The starting design is a 67-residue helical minibinder that rests its second and third helices against the target, an ArsR family transcriptional regulator.

Target sequence: MIVFAEAADEPPIDALSELPPSAKLVYKVLEYDAPLTQSQLRDRTRLTKRTTRHALSILADANVVAEEVYPPDARMRQYRPVGGGIDDDPQVG

Starting design: SESERLRRIRRRLERLSRKVRRETGEEKDEYEAIIAAAERLAERRAGDPRAMDIIEDIADSLAEEIA

Predicted complex (target, then binder):
């Protein structure tokens, strides 16, 4: 289920700056290449399975990525940045 | 220029890589993977100032963890 990102009452300030470097890296790869599965993230970052899973958990807890069903195989999950773009201006560039 | 910024970022990542080579233990491989991925991202997105900002932020976080 793709839910319209919770339009933050206020965007979280420094949400990414407080995260470990692995989580920042995973987020930015998703920002450019989402949606991606954990396996695809590992291929692009070369991070371990454990580190990738942990990074995604941190990002989900911070409400900056969303988990979705992976359509080719519903047993798998894919990830994308929450909000895709900010309501005020989708940050297209 | 974007070429100059890319060179500065690559030099910073190289300096971090040298620091990581002195590390021992399991975290070394993870730091090396993050640095290599940041370098690839910098090359792919060299014309995107936002990507360069992000890569510098990653480098800041690595420097703090390694220090």
């Amino acid at each position: 289920m793709i839910v319209f990102a919770e339009a933050a009452d206020e965007p979280p300030i420094d949400a990414l700056s407080e995260l470990p470097p692995s989580a920042k890296l995973v987020y930015k790869v998703l920002e450019y290449d989402a949606p991606l599965t954990q396996s695809q993230l590992r291929d692009r970052t070369r991070l371990t399975k454990r580190t990738t899973r942990h990074a995604l958990s941190i990002l989900a807890d911070a409400n900056v990525v969303a988990e979705e069903v992976y359509p080719p195989d519903a047993r798998m999950r894919q990830y994308r940045p929450v909000g895709g773009g900010i309501d005020d201006d989708p940050q297209v560039g | 220029s974007e070429s100059e910024r890319l060179r500065r970022i690559r030099r910073r990542l190289e300096r971090l890589s040298r620091k990581v080579r002195r590390e021992t233990g399991e975290e070394k491989d993870e730091y090396e993977a993050i640095i290599a991925a940041a370098e690839r991202l910098a090359e792919r997105r060299a014309g995107d100032p936002r990507a360069m900002d992000i890569i510098e932020d990653i480098a800041d976080s690595l420097a703090e963890e390694i220090a």

Binder Ile34, Ala37, Ile58 and Leu62 cover a largely nonpolar patch around target Pro21 and Leu25. On one side, binder Leu41, Arg45 and Asp48 gather around target Tyr32; on the other, binder Glu30 meets target Thr51. All structures and outcomes here come from computed predictions, not from measurements.

Relative to the starting design, A37K probably binds far worse. Binder Ala37 sits against target Leu25 and Thr45, and with lysine there the complex has no reliable predicted arrangement. A space suited to a methyl group likely cannot take a long, charged chain.

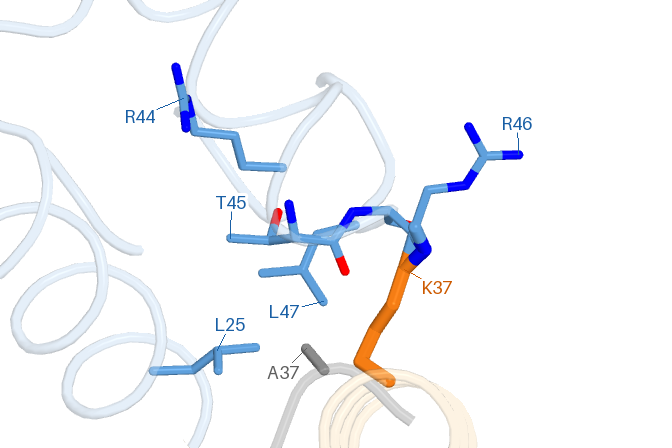
A37K, with the old side chain in gray, the new one in orange and target residues, including Leu25 and Thr45, in blue. These views use one predicted model apiece and draw its polar contacts as dashes; the text counts only contacts that most of the models share.

The I58F variant is dropped, as it is predicted to bind much more weakly. Binder Ile58 lies against target Lys24 and Leu25, whereas the phenylalanine version cannot be placed with confidence. Both residues are hydrophobic, so the ring's size or shape is the likely problem.

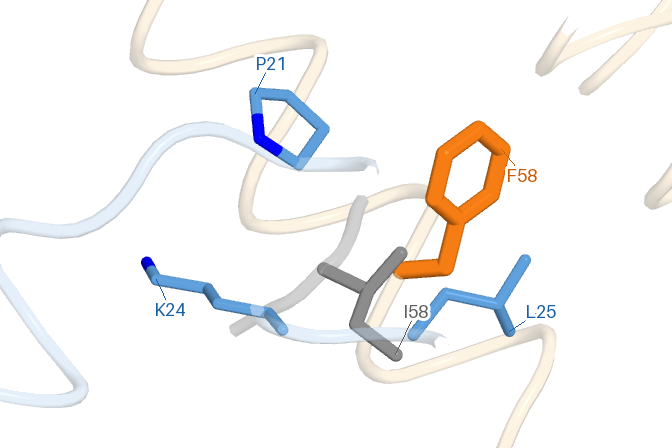
I58F beside target Pro21, Lys24 and Leu25.

When R50D is introduced, predicted binding is essentially unchanged. Binder Arg50 forms a salt bridge with target Glu31, while the aspartate only grazes target Lys28. The bridge appears dispensable, and the starting design remains the best design so far.

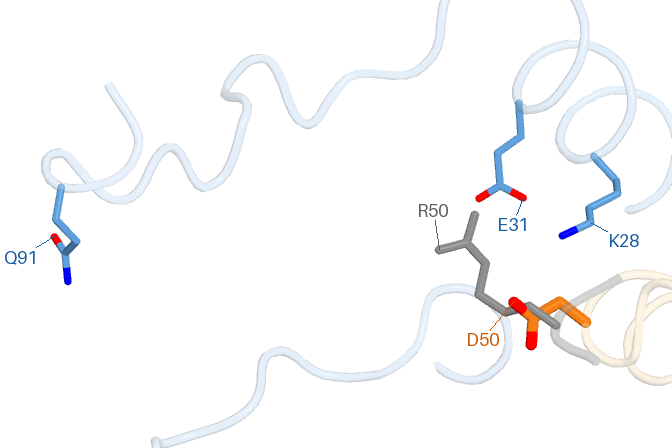
R50D with target Lys28, Glu31 and Gln91.

If we introduce L62D+E65A, we expect far looser binding. Binder Leu62 and Glu65 both rest on target Pro21; Asp62 hardly reaches it and Ala65 makes no lasting contact. Binder Ala33 also loses target Arg46, and binder Ile34 loses target Leu25. Uncovering the proline's nonpolar ring may unsettle the interface, though the two mutations' effects cannot be separated.

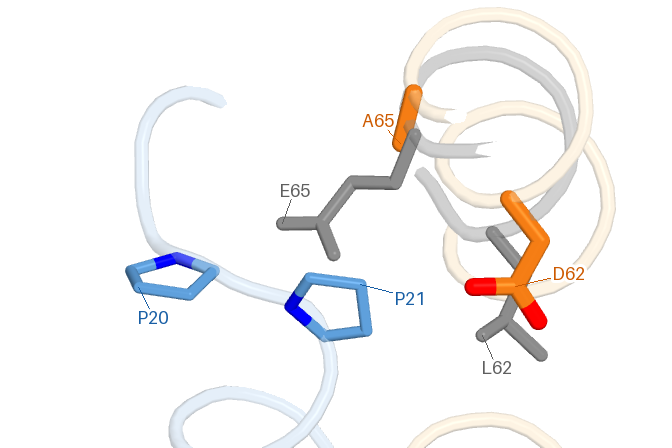
L62D+E65A near target Pro20 and Pro21.

Carrying E30F+D57W, the binder is predicted to bind far worse than the best design so far. Beforehand, binder Glu30 touches target Thr51 and binder Asp57 forms a salt bridge with target Lys24. With two bulky aromatics at these polar sites, no dependable binding mode emerges, and either could be responsible.

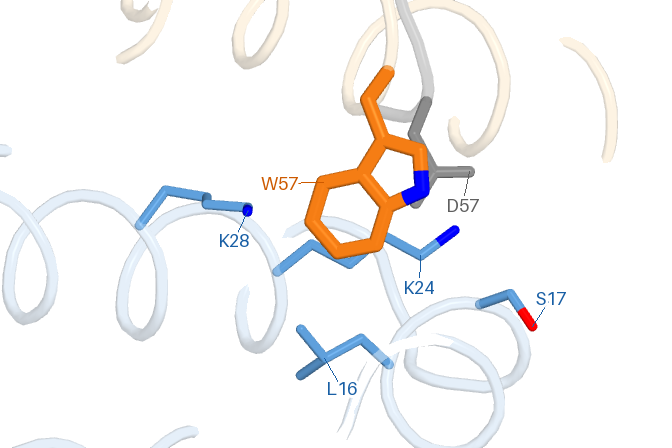
D57W among target Leu16, Ser17, Lys24 and Lys28.

Relative to the best design so far, I58W probably binds much worse. The fit of binder Ile58 against target Lys24 and Leu25 again gives way to an uncertain placement. Together with the phenylalanine result, this suggests room for a branched aliphatic chain but not an aromatic ring.

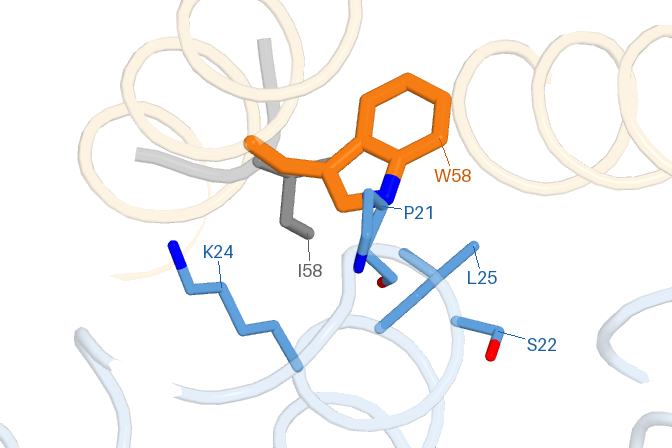
I58W with target Pro21, Ser22, Lys24 and Leu25.

The L62K variant is discarded, with a large fall in predicted binding. Binder Leu62 covers target Pro21, and lysine leaves the binder without a convincing docked position. Both charges tried here fare badly, aspartate as part of a pair, which points to a need for nonpolar contact.

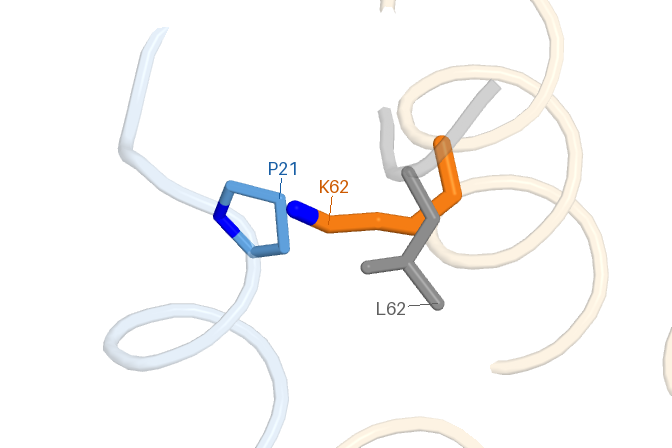
L62K next to target Pro21.

When D57S is introduced, predicted binding improves, and the mutation is carried forward. Binder Ser57 still lies against target Lys24, but replaces the aspartate's salt bridge with hydrogen bonds, one involving backbone. A small neutral residue may fit beside this lysine better than a carboxylate, which is costly to take out of water.

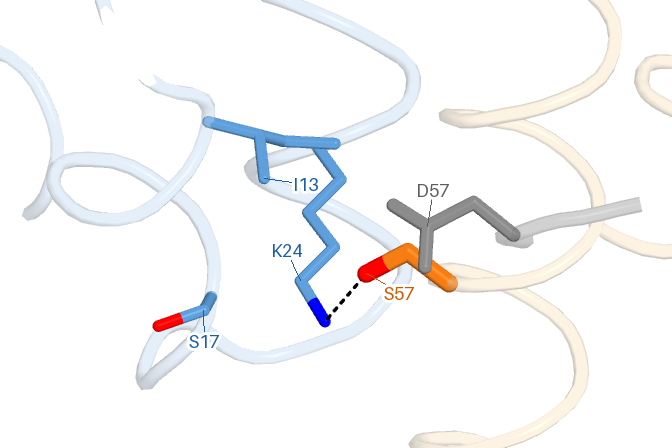
D57S with target Ile13, Ser17 and Lys24.

If we add E30D, we see tighter binding in the prediction, so it joins D57S. Binder Glu30 touches and hydrogen-bonds to target Thr51. Asp30 keeps those interactions, adds packing against target Leu47 and Thr48, and hydrogen-bonds to both the side chain and backbone of Thr48. The shorter chain seems to position the same charge better against this loop, even though binder Ser61 loses its hydrogen bond to target Lys24.

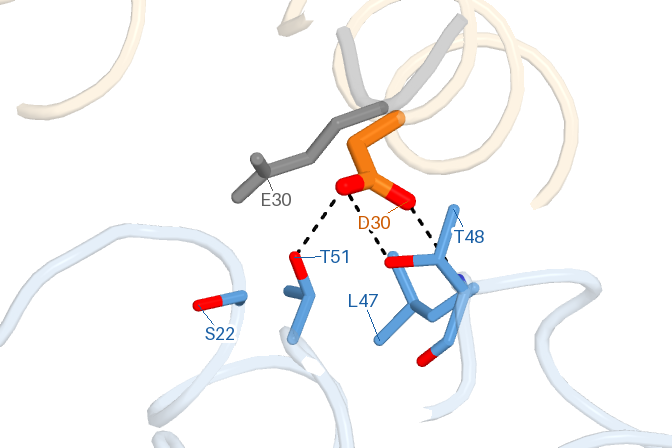
E30D with target Ser22, Leu47, Thr48 and Thr51.

Carrying S57A, the binder is expected to bind like the best design so far, which keeps its serine. Binder Ala57 stays against target Lys24 without the hydrogen bonds. Serine's advantage over aspartate therefore probably comes from being small and uncharged more than from those bonds.

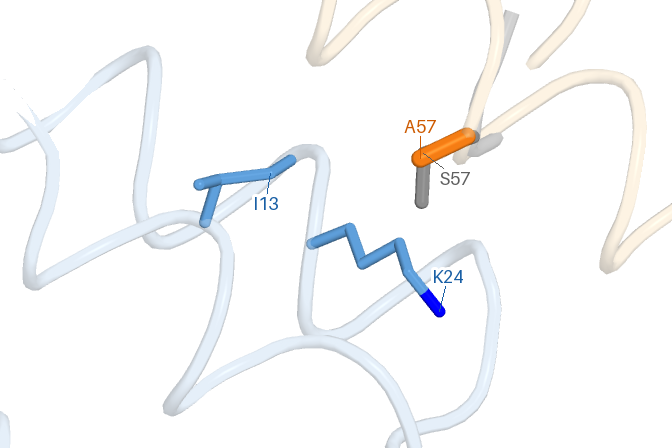
S57A beside target Ile13 and Lys24.

Relative to the best design so far, R45S+S61G probably binds about the same, and is not kept. Binder Ser45 preserves the arginine's contact with target Tyr32 and adds a hydrogen bond, while binder Gly61 gives up most of the serine's contact with target Pro21. Elsewhere, binder Ile34 gains target Leu25 and binder Ile54 loses target Lys24. These changes may each be minor, or may cancel.

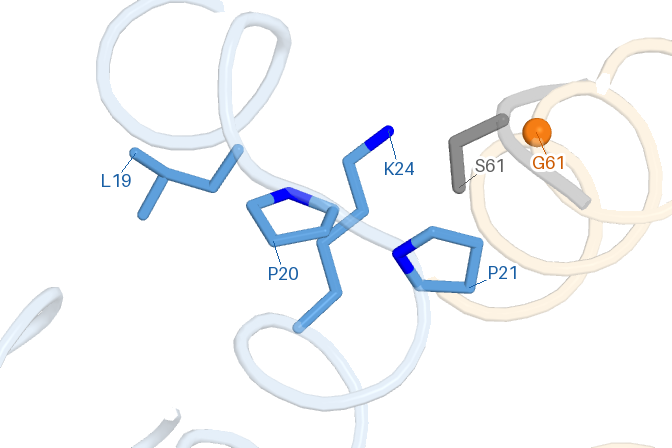
S61G near target Leu19, Pro20, Pro21 and Lys24.

The A33L+S61W variant is dropped for far weaker predicted binding. Binder Ala33 sits against target Arg46 and binder Ser61 against target Pro21; once both are enlarged, the complex cannot be modelled reliably. Crowding at either site, or both, is plausible.

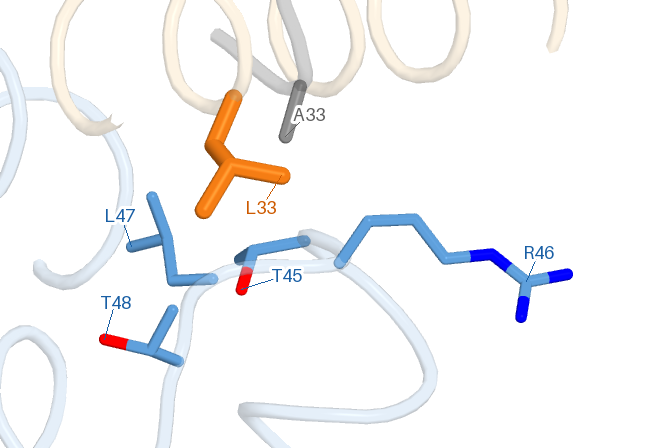
A33L alongside target Thr45, Arg46, Leu47 and Thr48.

When S57D is introduced into the best design so far, modelled binding is weakened, so serine stays. The reversion trades the hydrogen bonds of binder Ser57 for the original salt bridge with target Lys24, and binder Ser61 regains its hydrogen bond to that lysine. That these do not compensate supports a preference for a small neutral residue at binder position 57.

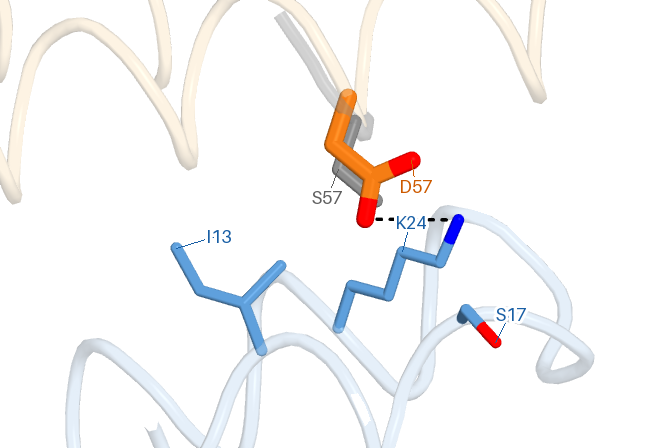
S57D with target Ile13, Ser17 and Lys24.

If we introduce D29E+R45H, we expect tighter binding, and both mutations are carried forward. Binder Asp29 has no stable target contact, while the longer Glu29 just brushes target Thr48. Binder His45 lies against target Tyr32, as the arginine does. These modest differences do not clearly explain the gain, and neither mutation can be credited alone.

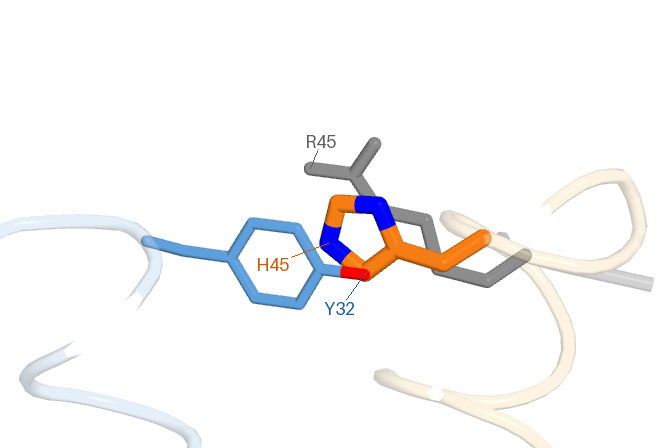
R45H beside target Tyr32.

Carrying L41Q, the binder is predicted to bind far worse than the best design so far. Binder Leu41 rests on target Tyr32; glutamine instead contacts target Lys28 and Val29, with a hydrogen bond to the lysine. New contacts also form between binder Ala51 and target Tyr32, and between binder Asp53 and target Ile13. Apparently none of this replaces leucine's nonpolar fit against the ring.

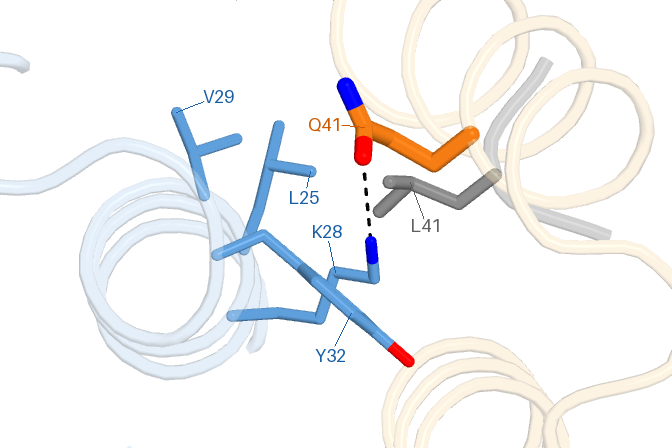
L41Q among target Leu25, Lys28, Val29 and Tyr32.

Relative to the best design so far, R15V probably binds the same, and is not adopted. Binder position 15 lies on the first helix, where neither arginine nor valine makes a persistent contact with the target.

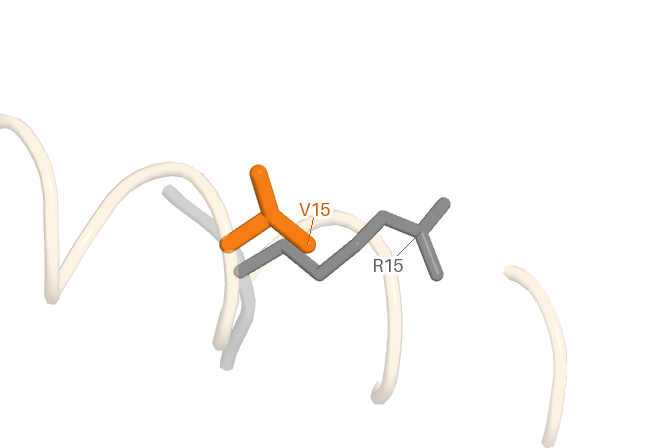
R15V, with no target residue close enough to be drawn.

The best design overall carries D29E+E30D+R45H+D57S. It has a confidently modelled interface and is predicted to bind far better than the starting design.

Final design: SESERLRRIRRRLERLSRKVRRETGEEKEDYEAIIAAAERLAERHAGDPRAMDIIESIADSLAEEIA

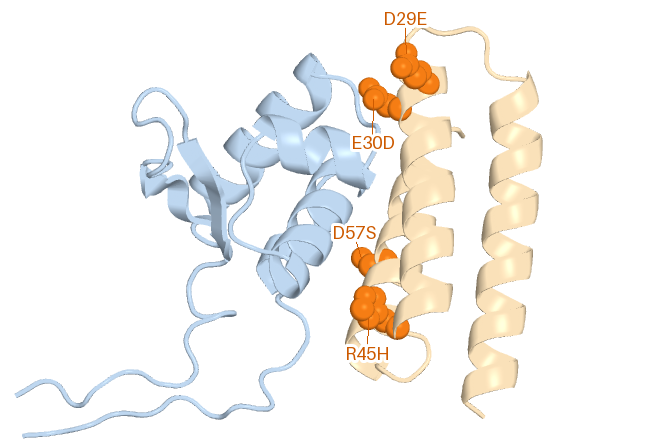
The whole final complex, with the target in pale blue, the binder in pale orange and side chains that differ from the start as orange spheres.

For this target, the predictions favor a closely fitted aliphatic core: binder Ile58 on target Lys24 and Leu25, binder Leu62 on target Pro21, binder Leu41 on target Tyr32, and a small binder Ala37 on target Leu25. Binder Ile34 shares this core, and binder Arg40 and Asp48 hydrogen-bond to the target's Arg44 backbone and Tyr32 respectively, but these three are untested.

Around the core, the predictions favor a short aspartate at binder position 30, facing target Thr48 and Thr51, and serine or alanine at binder position 57, beside target Lys24. Binder Glu29 and His45 help when introduced together, while binder positions 15 and 50 tolerate the changes tried. The binder mutations to avoid are aromatics at 58, lysine at 37 or 62, glutamine at 41 and aspartate at 57. Bulky residues at 30, 33, 57 and 61 are also suspect, as is L62D+E65A, though that evidence comes only from pairs. Overall, a good fit appears to matter more here than an extra salt bridge or hydrogen bond.